Student: The target is the DNA-directed RNA polymerase subunit beta from Nocardia, possibly just one domain of it: MTPISTPVQPFTESPHSRCEFYRRMCSLPTVVDPQTGRITMKAGSLVGAVMMPTGLAQQVKNSLDLRGVAPLSIIGHPSAGMWTFLVRADMRPIADPAEVAQLRNARVVVIRDGDIALPSPVPDQLMIRTWISPATGTFRPSGEVVIECARALLPRTDRK

The starting minibinder is: MTFFEEMLQELSDLINQLGPELKKEYQAIHDELKAAGSSDKTVIDIFNSIDDVAEDVEEEKMQ

How does it sit on the target?

Tutor: It has three helices, but the predictions cannot place it reliably. Every structure and outcome we discuss is computed, and none is measured in an assay. Mutations always refer to the binder, and each step builds on the running best, initially this design.

Student: I claim D40W, in helix 3, makes a better binder. Agree or disagree?

Tutor: Disagree; it is predicted to bind worse. A small acid becomes a bulky aromatic, but neither version has a dependable pose, so contacts cannot explain why.

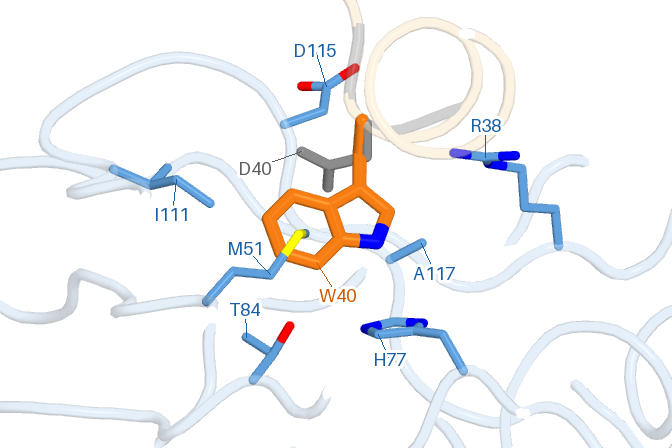
D40W near target Met51, His77 and Ile111, with the old binder overlaid on the new pose; close-ups show old side chains gray, new ones orange and target residues blue. These views use one predicted model apiece and draw its polar contacts as dashes; the text follows the consensus of the predictions, so the two can differ.

Student: Is binding lost with F3L+D51I?

Tutor: Yes, predicted binding declines. Helix 1 gives up an aromatic ring and helix 3 a negative charge. Placement stays uncertain, and I cannot separate the effects.

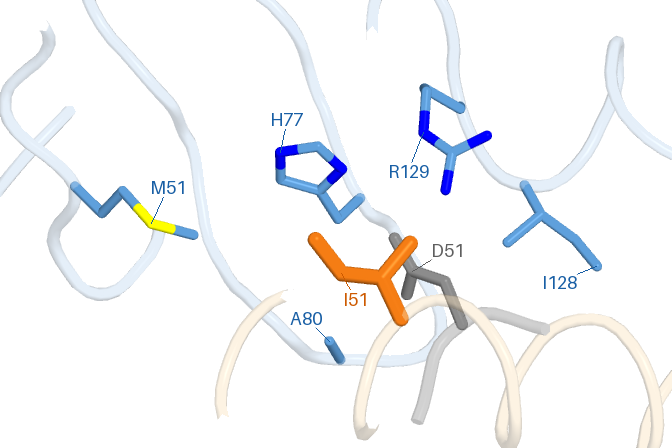
D51I near target His77, Ile128 and Arg129.

Student: Does E6M+D40Y+F47L+D52E lose affinity?

Tutor: Yes, modelled affinity falls. Across helices 1 and 3, it removes two acids, lengthens another and trades phenylalanine for leucine, without settling the binder anywhere.

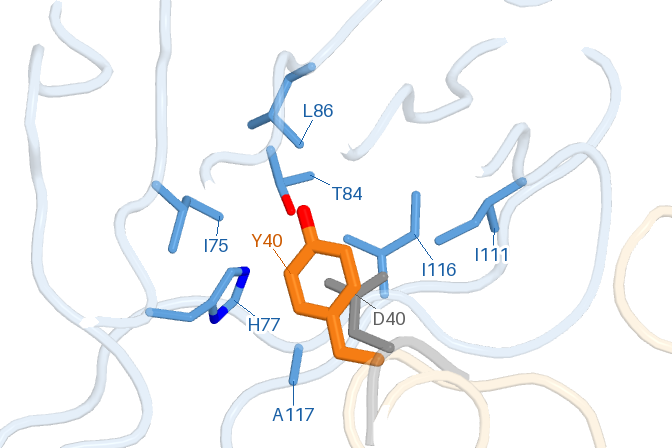
D40Y near target Ile75, Leu86 and Ile111, with the old binder overlaid on the new pose.

Student: True or false: with E6N, the binder no longer matches the running best.

Tutor: True, it is expected to bind less well. An acid in helix 1 becomes a shorter, neutral amide. Charge or reach may matter, but there is no trustworthy pose to check.

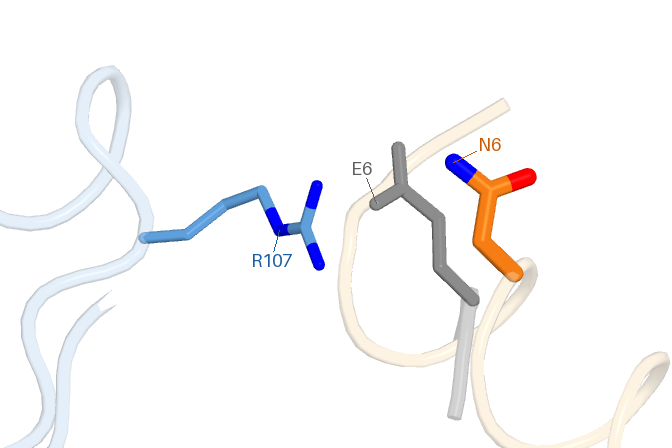
E6N beside target Arg107.

Student: Suppose I say F47H improves binding. Do you agree?

Tutor: I disagree; computed binding is weaker. Histidine makes this helix 3 position smaller and more polar, which might cost hydrophobic contact, though the interface remains unresolved.

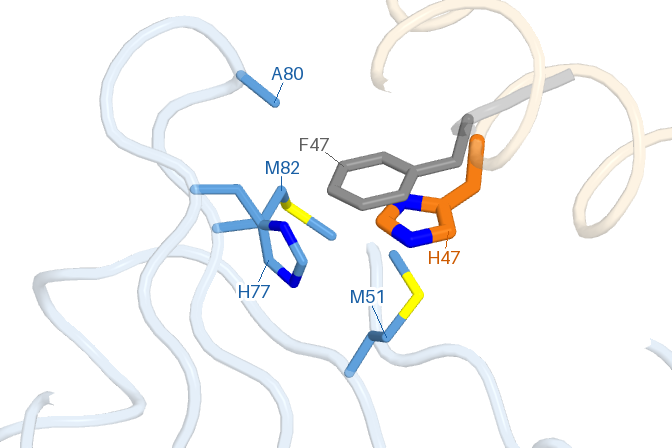
F47H among target Met51, His77, Ala80 and Met82.

Student: Is binding lost with D40K?

Tutor: Yes, it declines in the prediction, again without a clear pose. Both tryptophan and lysine fare worse than the binder's Asp40, suggesting that a small acid suits this position.

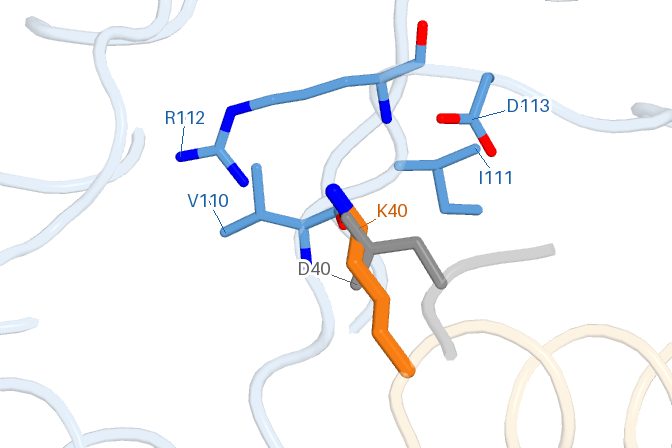
D40K near target Val110, Ile111, Arg112 and Asp113.

Student: Does P20S+Y26Q+D31E+I44G cost affinity?

Tutor: Yes, predicted affinity drops. Three mutations fall in helix 2 and the glycine in helix 3, with no reliable contacts to interpret. The starting design is still the running best.

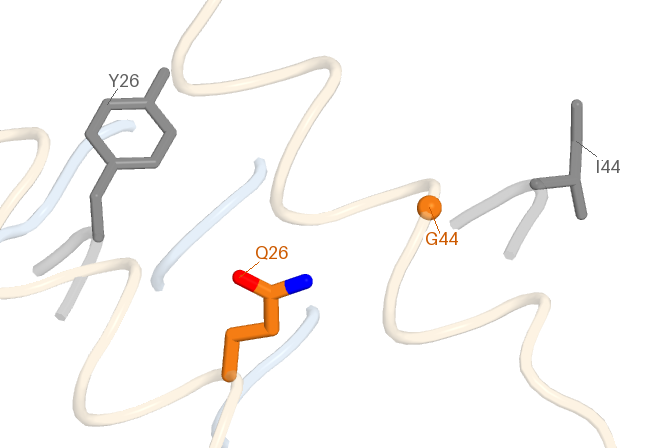
I44G and Y26Q, with the old binder overlaid on the new pose and no target residue near enough to draw.

Student: True or false: E10L+S38D binds less well than the running best.

Tutor: False; it is predicted to bind far better, and now has a well-defined pose. The binder's Leu10, in helix 1, rests against target Ala80, while its loop residue Asp38 forms a salt bridge with target Arg104. Leucine plausibly suits that nonpolar spot better than glutamate, and aspartate supplies a charge serine lacks. Neither gets sole credit, and both carry forward in the running best.

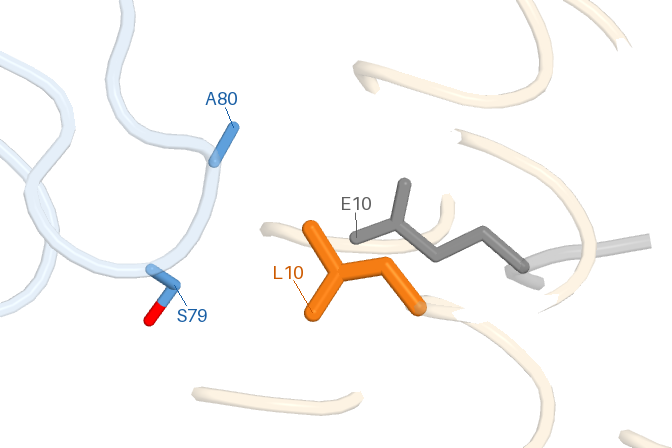
E10L beside target Ser79 and Ala80.

Student: My claim is that F3Y improves on that design. Agree or disagree?

Tutor: Disagree; modelled binding is far worse. The binder's Phe3 lies against target Met82, Arg107 and Val109. Tyrosine loses the valine contact, and the backbone hydrogen bond from binder Met1 to target Arg107 disappears. The added hydroxyl probably fits poorly in this largely nonpolar patch.

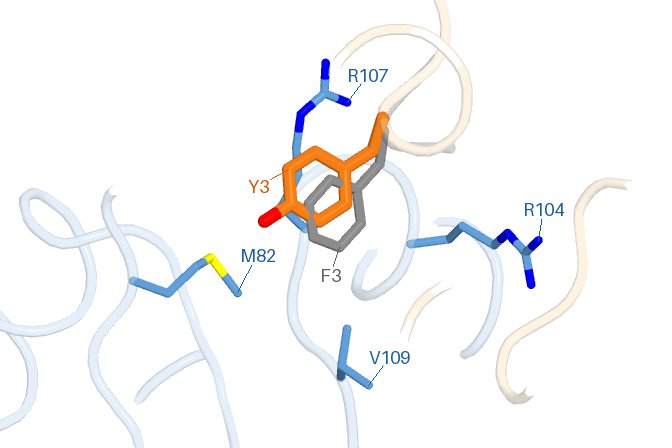
F3Y among target Met82, Arg107 and Val109.

Student: Is binding lost with E55G+E58I, in helix 3?

Tutor: Yes, predicted binding falls sharply. The binder's Glu55 makes salt bridges with target Arg38 and Arg129, whereas glycine only grazes target Ile128. Binder position 58 shifts from target Asp124 to Met127, and binder Glu59 and Met62 also leave that aspartate. Losing the salt bridges is a likely cause, and glycine may loosen the helix too.

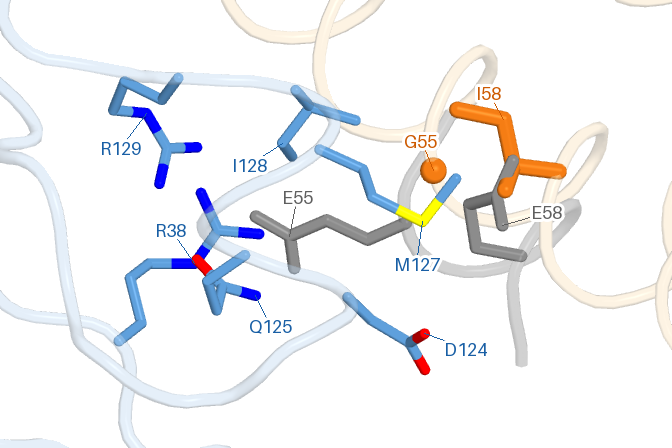
E55G and E58I near target Arg38, Asp124, Met127 and Arg129.

Student: Does F3Y+E58D lose affinity?

Tutor: Yes, the computed loss is large. Binder Phe3 had its patch around target Met82, and binder Glu58 touched target Asp124; now the complex cannot be placed with confidence. F3Y is damaging alone, so shortening the acid need not be responsible.

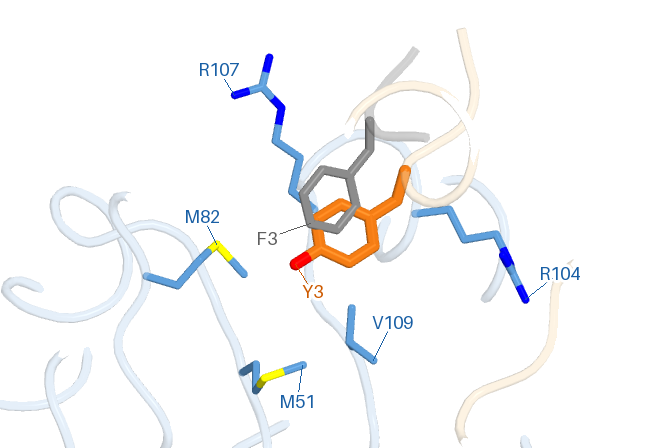
F3Y near target Met51, Met82, Arg107 and Val109.

Student: True or false: with M62Y, binding falls short of the running best.

Tutor: True, in the prediction. Near the end of helix 3, binder Met62 leans on target Pro123 and Asp124. Tyrosine finds no lasting contact, and binder Glu59 loses touch with that aspartate. A flexible chain may follow this loop more easily than a rigid ring.

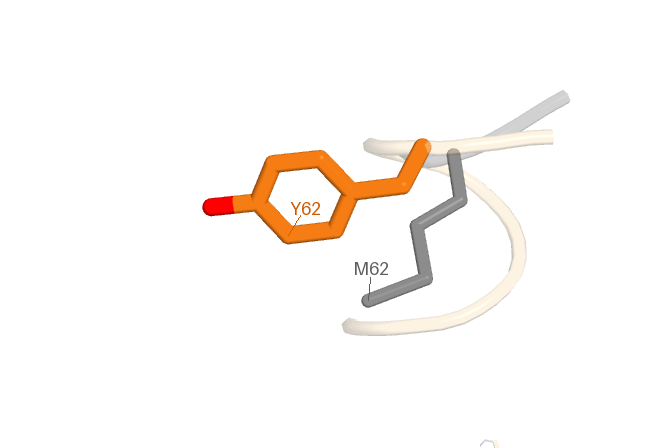
M62Y, with the old binder overlaid on the new pose and no target residue within drawing range.

Student: I propose that S39E+E55Q is a better binder. Do you agree?

Tutor: No, it is expected to bind worse. Binder loop position 39 only brushes target Arg104 either way. Binder Gln55 keeps contact with target Ile128 and hydrogen-bonds to target Gln125, but the arginine salt bridges vanish, as does binder Met1's backbone hydrogen bond. Together with the glycine variant, this suggests that charge matters at position 55, though neither step isolates it.

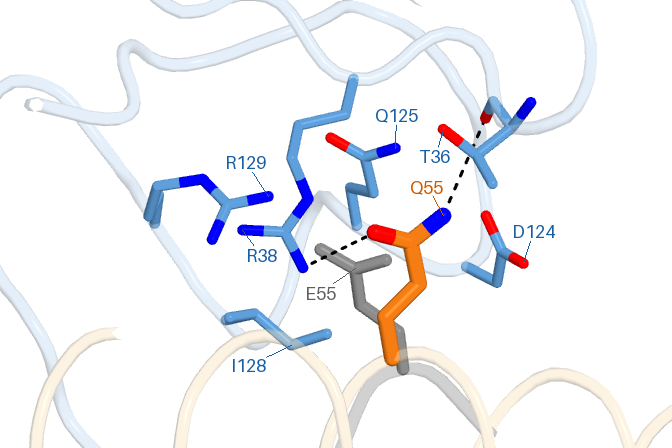
E55Q near target Arg38, Gln125, Ile128 and Arg129.

Student: Is binding lost with T2S+F47L+D52A+E58W?

Tutor: Yes, modelled binding declines. Binder Phe47 nestles among target Met51, His77, Ala80 and Met82, while leucine reaches only Met51. Binder Ala52 cannot keep the aspartate's salt bridge to target Arg38. Binder Trp58 adds contact with target Met127, but binder Glu59 and Met62 leave that loop, and position 2 stays marginal. The missing ring and charge are both plausible causes.

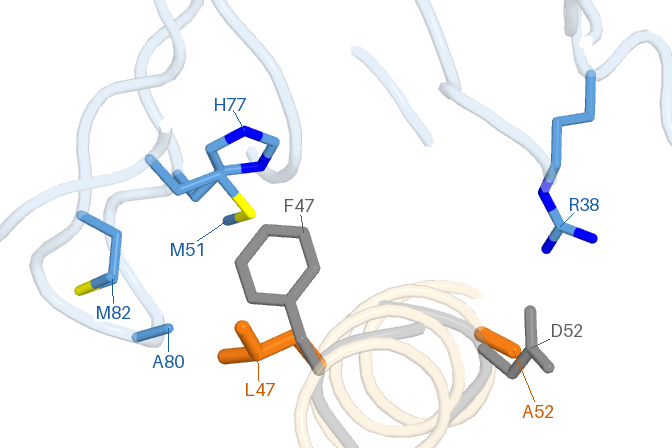
F47L and D52A with target Arg38, Met51, His77 and Met82.

Student: Does the F47Y variant lose affinity?

Tutor: Yes, predicted affinity drops steeply. Tyrosine keeps the ring's neighbours and even hydrogen-bonds to target His77. Elsewhere, however, binder Met1 loses its bond to target Arg107, and binder Glu58 and Glu59 part from target Asp124. Perhaps accommodating the hydroxyl shifts the binder; an extra hydrogen bond need not repay the cost of burying a polar group.

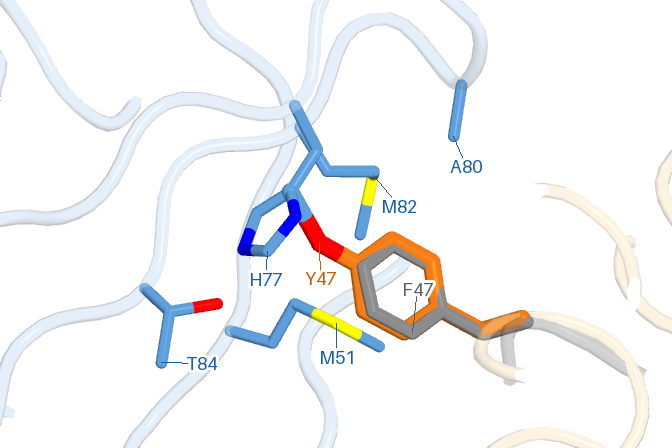
F47Y among target Met51, His77, Ala80 and Met82.

Student: True or false: with E6R+D51A, the binder no longer holds as well.

Tutor: True; computed binding is far weaker, and the pose becomes unreliable. In the running best, binder Glu6 pairs with target Arg107, and binder Asp51 with target Arg129. One mutation would put positive charge beside positive charge, and the other removes an arginine's partner. Either could hurt.

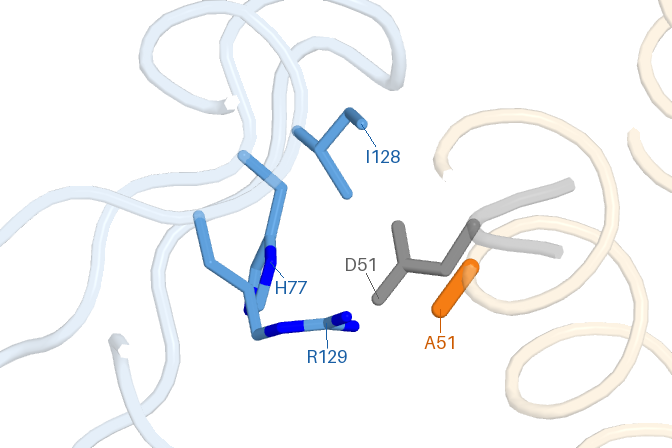
D51A near target His77, Ile128 and Arg129.

Student: I claim E59L binds better than the running best. Agree or disagree?

Tutor: Agree, it is predicted to bind better, and it carries forward. In helix 3, binder Glu59 sits close to the like charge of target Asp124, whereas leucine meets target Leu126. Trading repulsion for hydrophobic contact probably helps. Hydrogen bonds also appear from binder Asn48 to the backbone of target Asp115, from binder Asp51 to target His77, and from the backbone of binder Asp52 to target Arg38, although binder Ala54, Glu55 and Glu58 give up some packing.

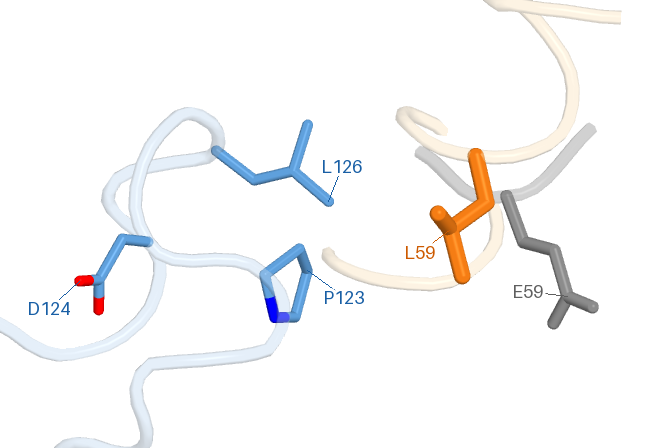
E59L beside target Pro123, Asp124 and Leu126.

Student: Is binding lost with L10P?

Tutor: Yes, the prediction is weaker binding. Proline loses the leucine's contact with target Ala80, and binder Met1's bond to target Arg107 goes too. Lacking a backbone amide hydrogen, proline may also distort helix 1. The binder keeps Leu10.

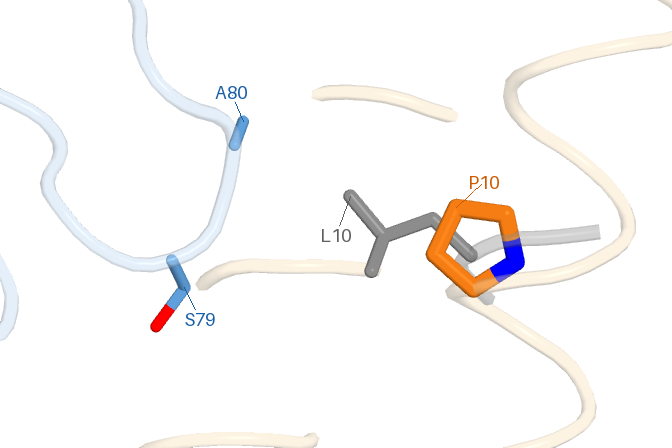
L10P beside target Ser79 and Ala80.

Student: Does E21K+V43L+I44G+D45Q lose affinity?

Tutor: No, it gains predicted affinity, and all four mutations are kept. In helix 3, binder Leu43 settles against target Val109, which valine only skimmed. Binder Gly44 gives up most of isoleucine's contact with target Val109 and Ile111, but binder Asp40 now reaches target Val109 and Val110, hydrogen-bonding to the latter's backbone. Binder Gln45 hardly meets the target, and Lys21 has no stable partner there.

There are losses too: binder Met1's bond to target Arg107, binder Phe3's contact with target Val109, and binder Phe47's with target His77. Less bulk at position 44 may let the helix sit closer, but I44G also belongs to an earlier unsuccessful combination, so the credit stays with the group.

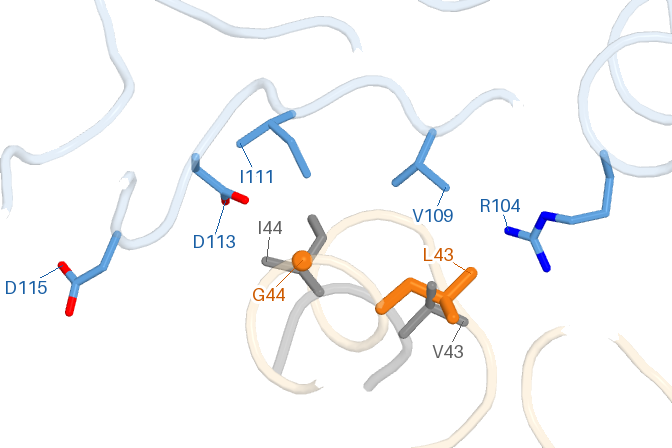
I44G and V43L near target Arg104, Val109 and Ile111.

Student: Which design comes out best overall?

Tutor: The one carrying E10L+E21K+S38D+V43L+I44G+D45Q+E59L, with a confident modelled interface and far better predicted binding than the start: MTFFEEMLQLLSDLINQLGPKLKKEYQAIHDELKAAGDSDKTLGQIFNSIDDVAEDVELEKMQ

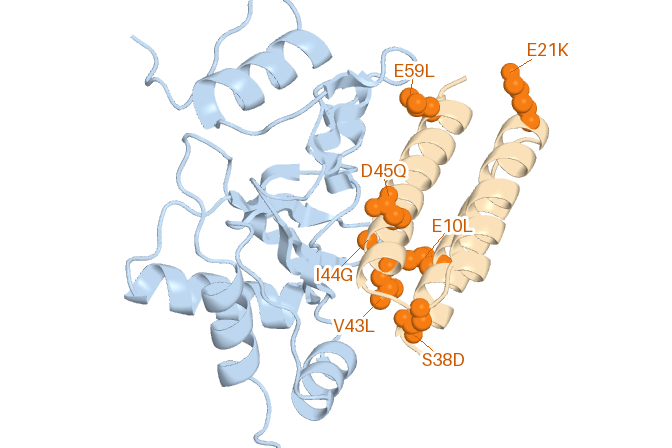
The whole final complex, with the target pale blue, the binder pale orange and side chains that differ from the start as orange spheres.

Student: What does this target want from a binder?

Tutor: The predictions favor acids facing its arginines: binder Glu6 for target Arg107, binder Asp38 and Asp40 for target Arg104, binder Asp51 and Asp52 for target Arg129, and binder Asp52, Glu55 and Asp56 for target Arg38. Charge has to match locally, since binder Lys41 pairs with target Asp113, and leucine beats glutamate at binder position 59, near target Asp124 and Leu126. The binder's Tyr26 and Asn48 add hydrogen bonds.

They also favor nonpolar side chains on the surface formed by target Met51, Ala80, Met82 and Val109: phenylalanine at binder positions 3 and 47, supported by Leu10, Leu43 and Ile50. They disfavor tyrosine at binder positions 3, 47 and 62, histidine at 47, proline at 10, and removing or reversing the charges that face the arginines, though much of that last evidence comes from combined mutations.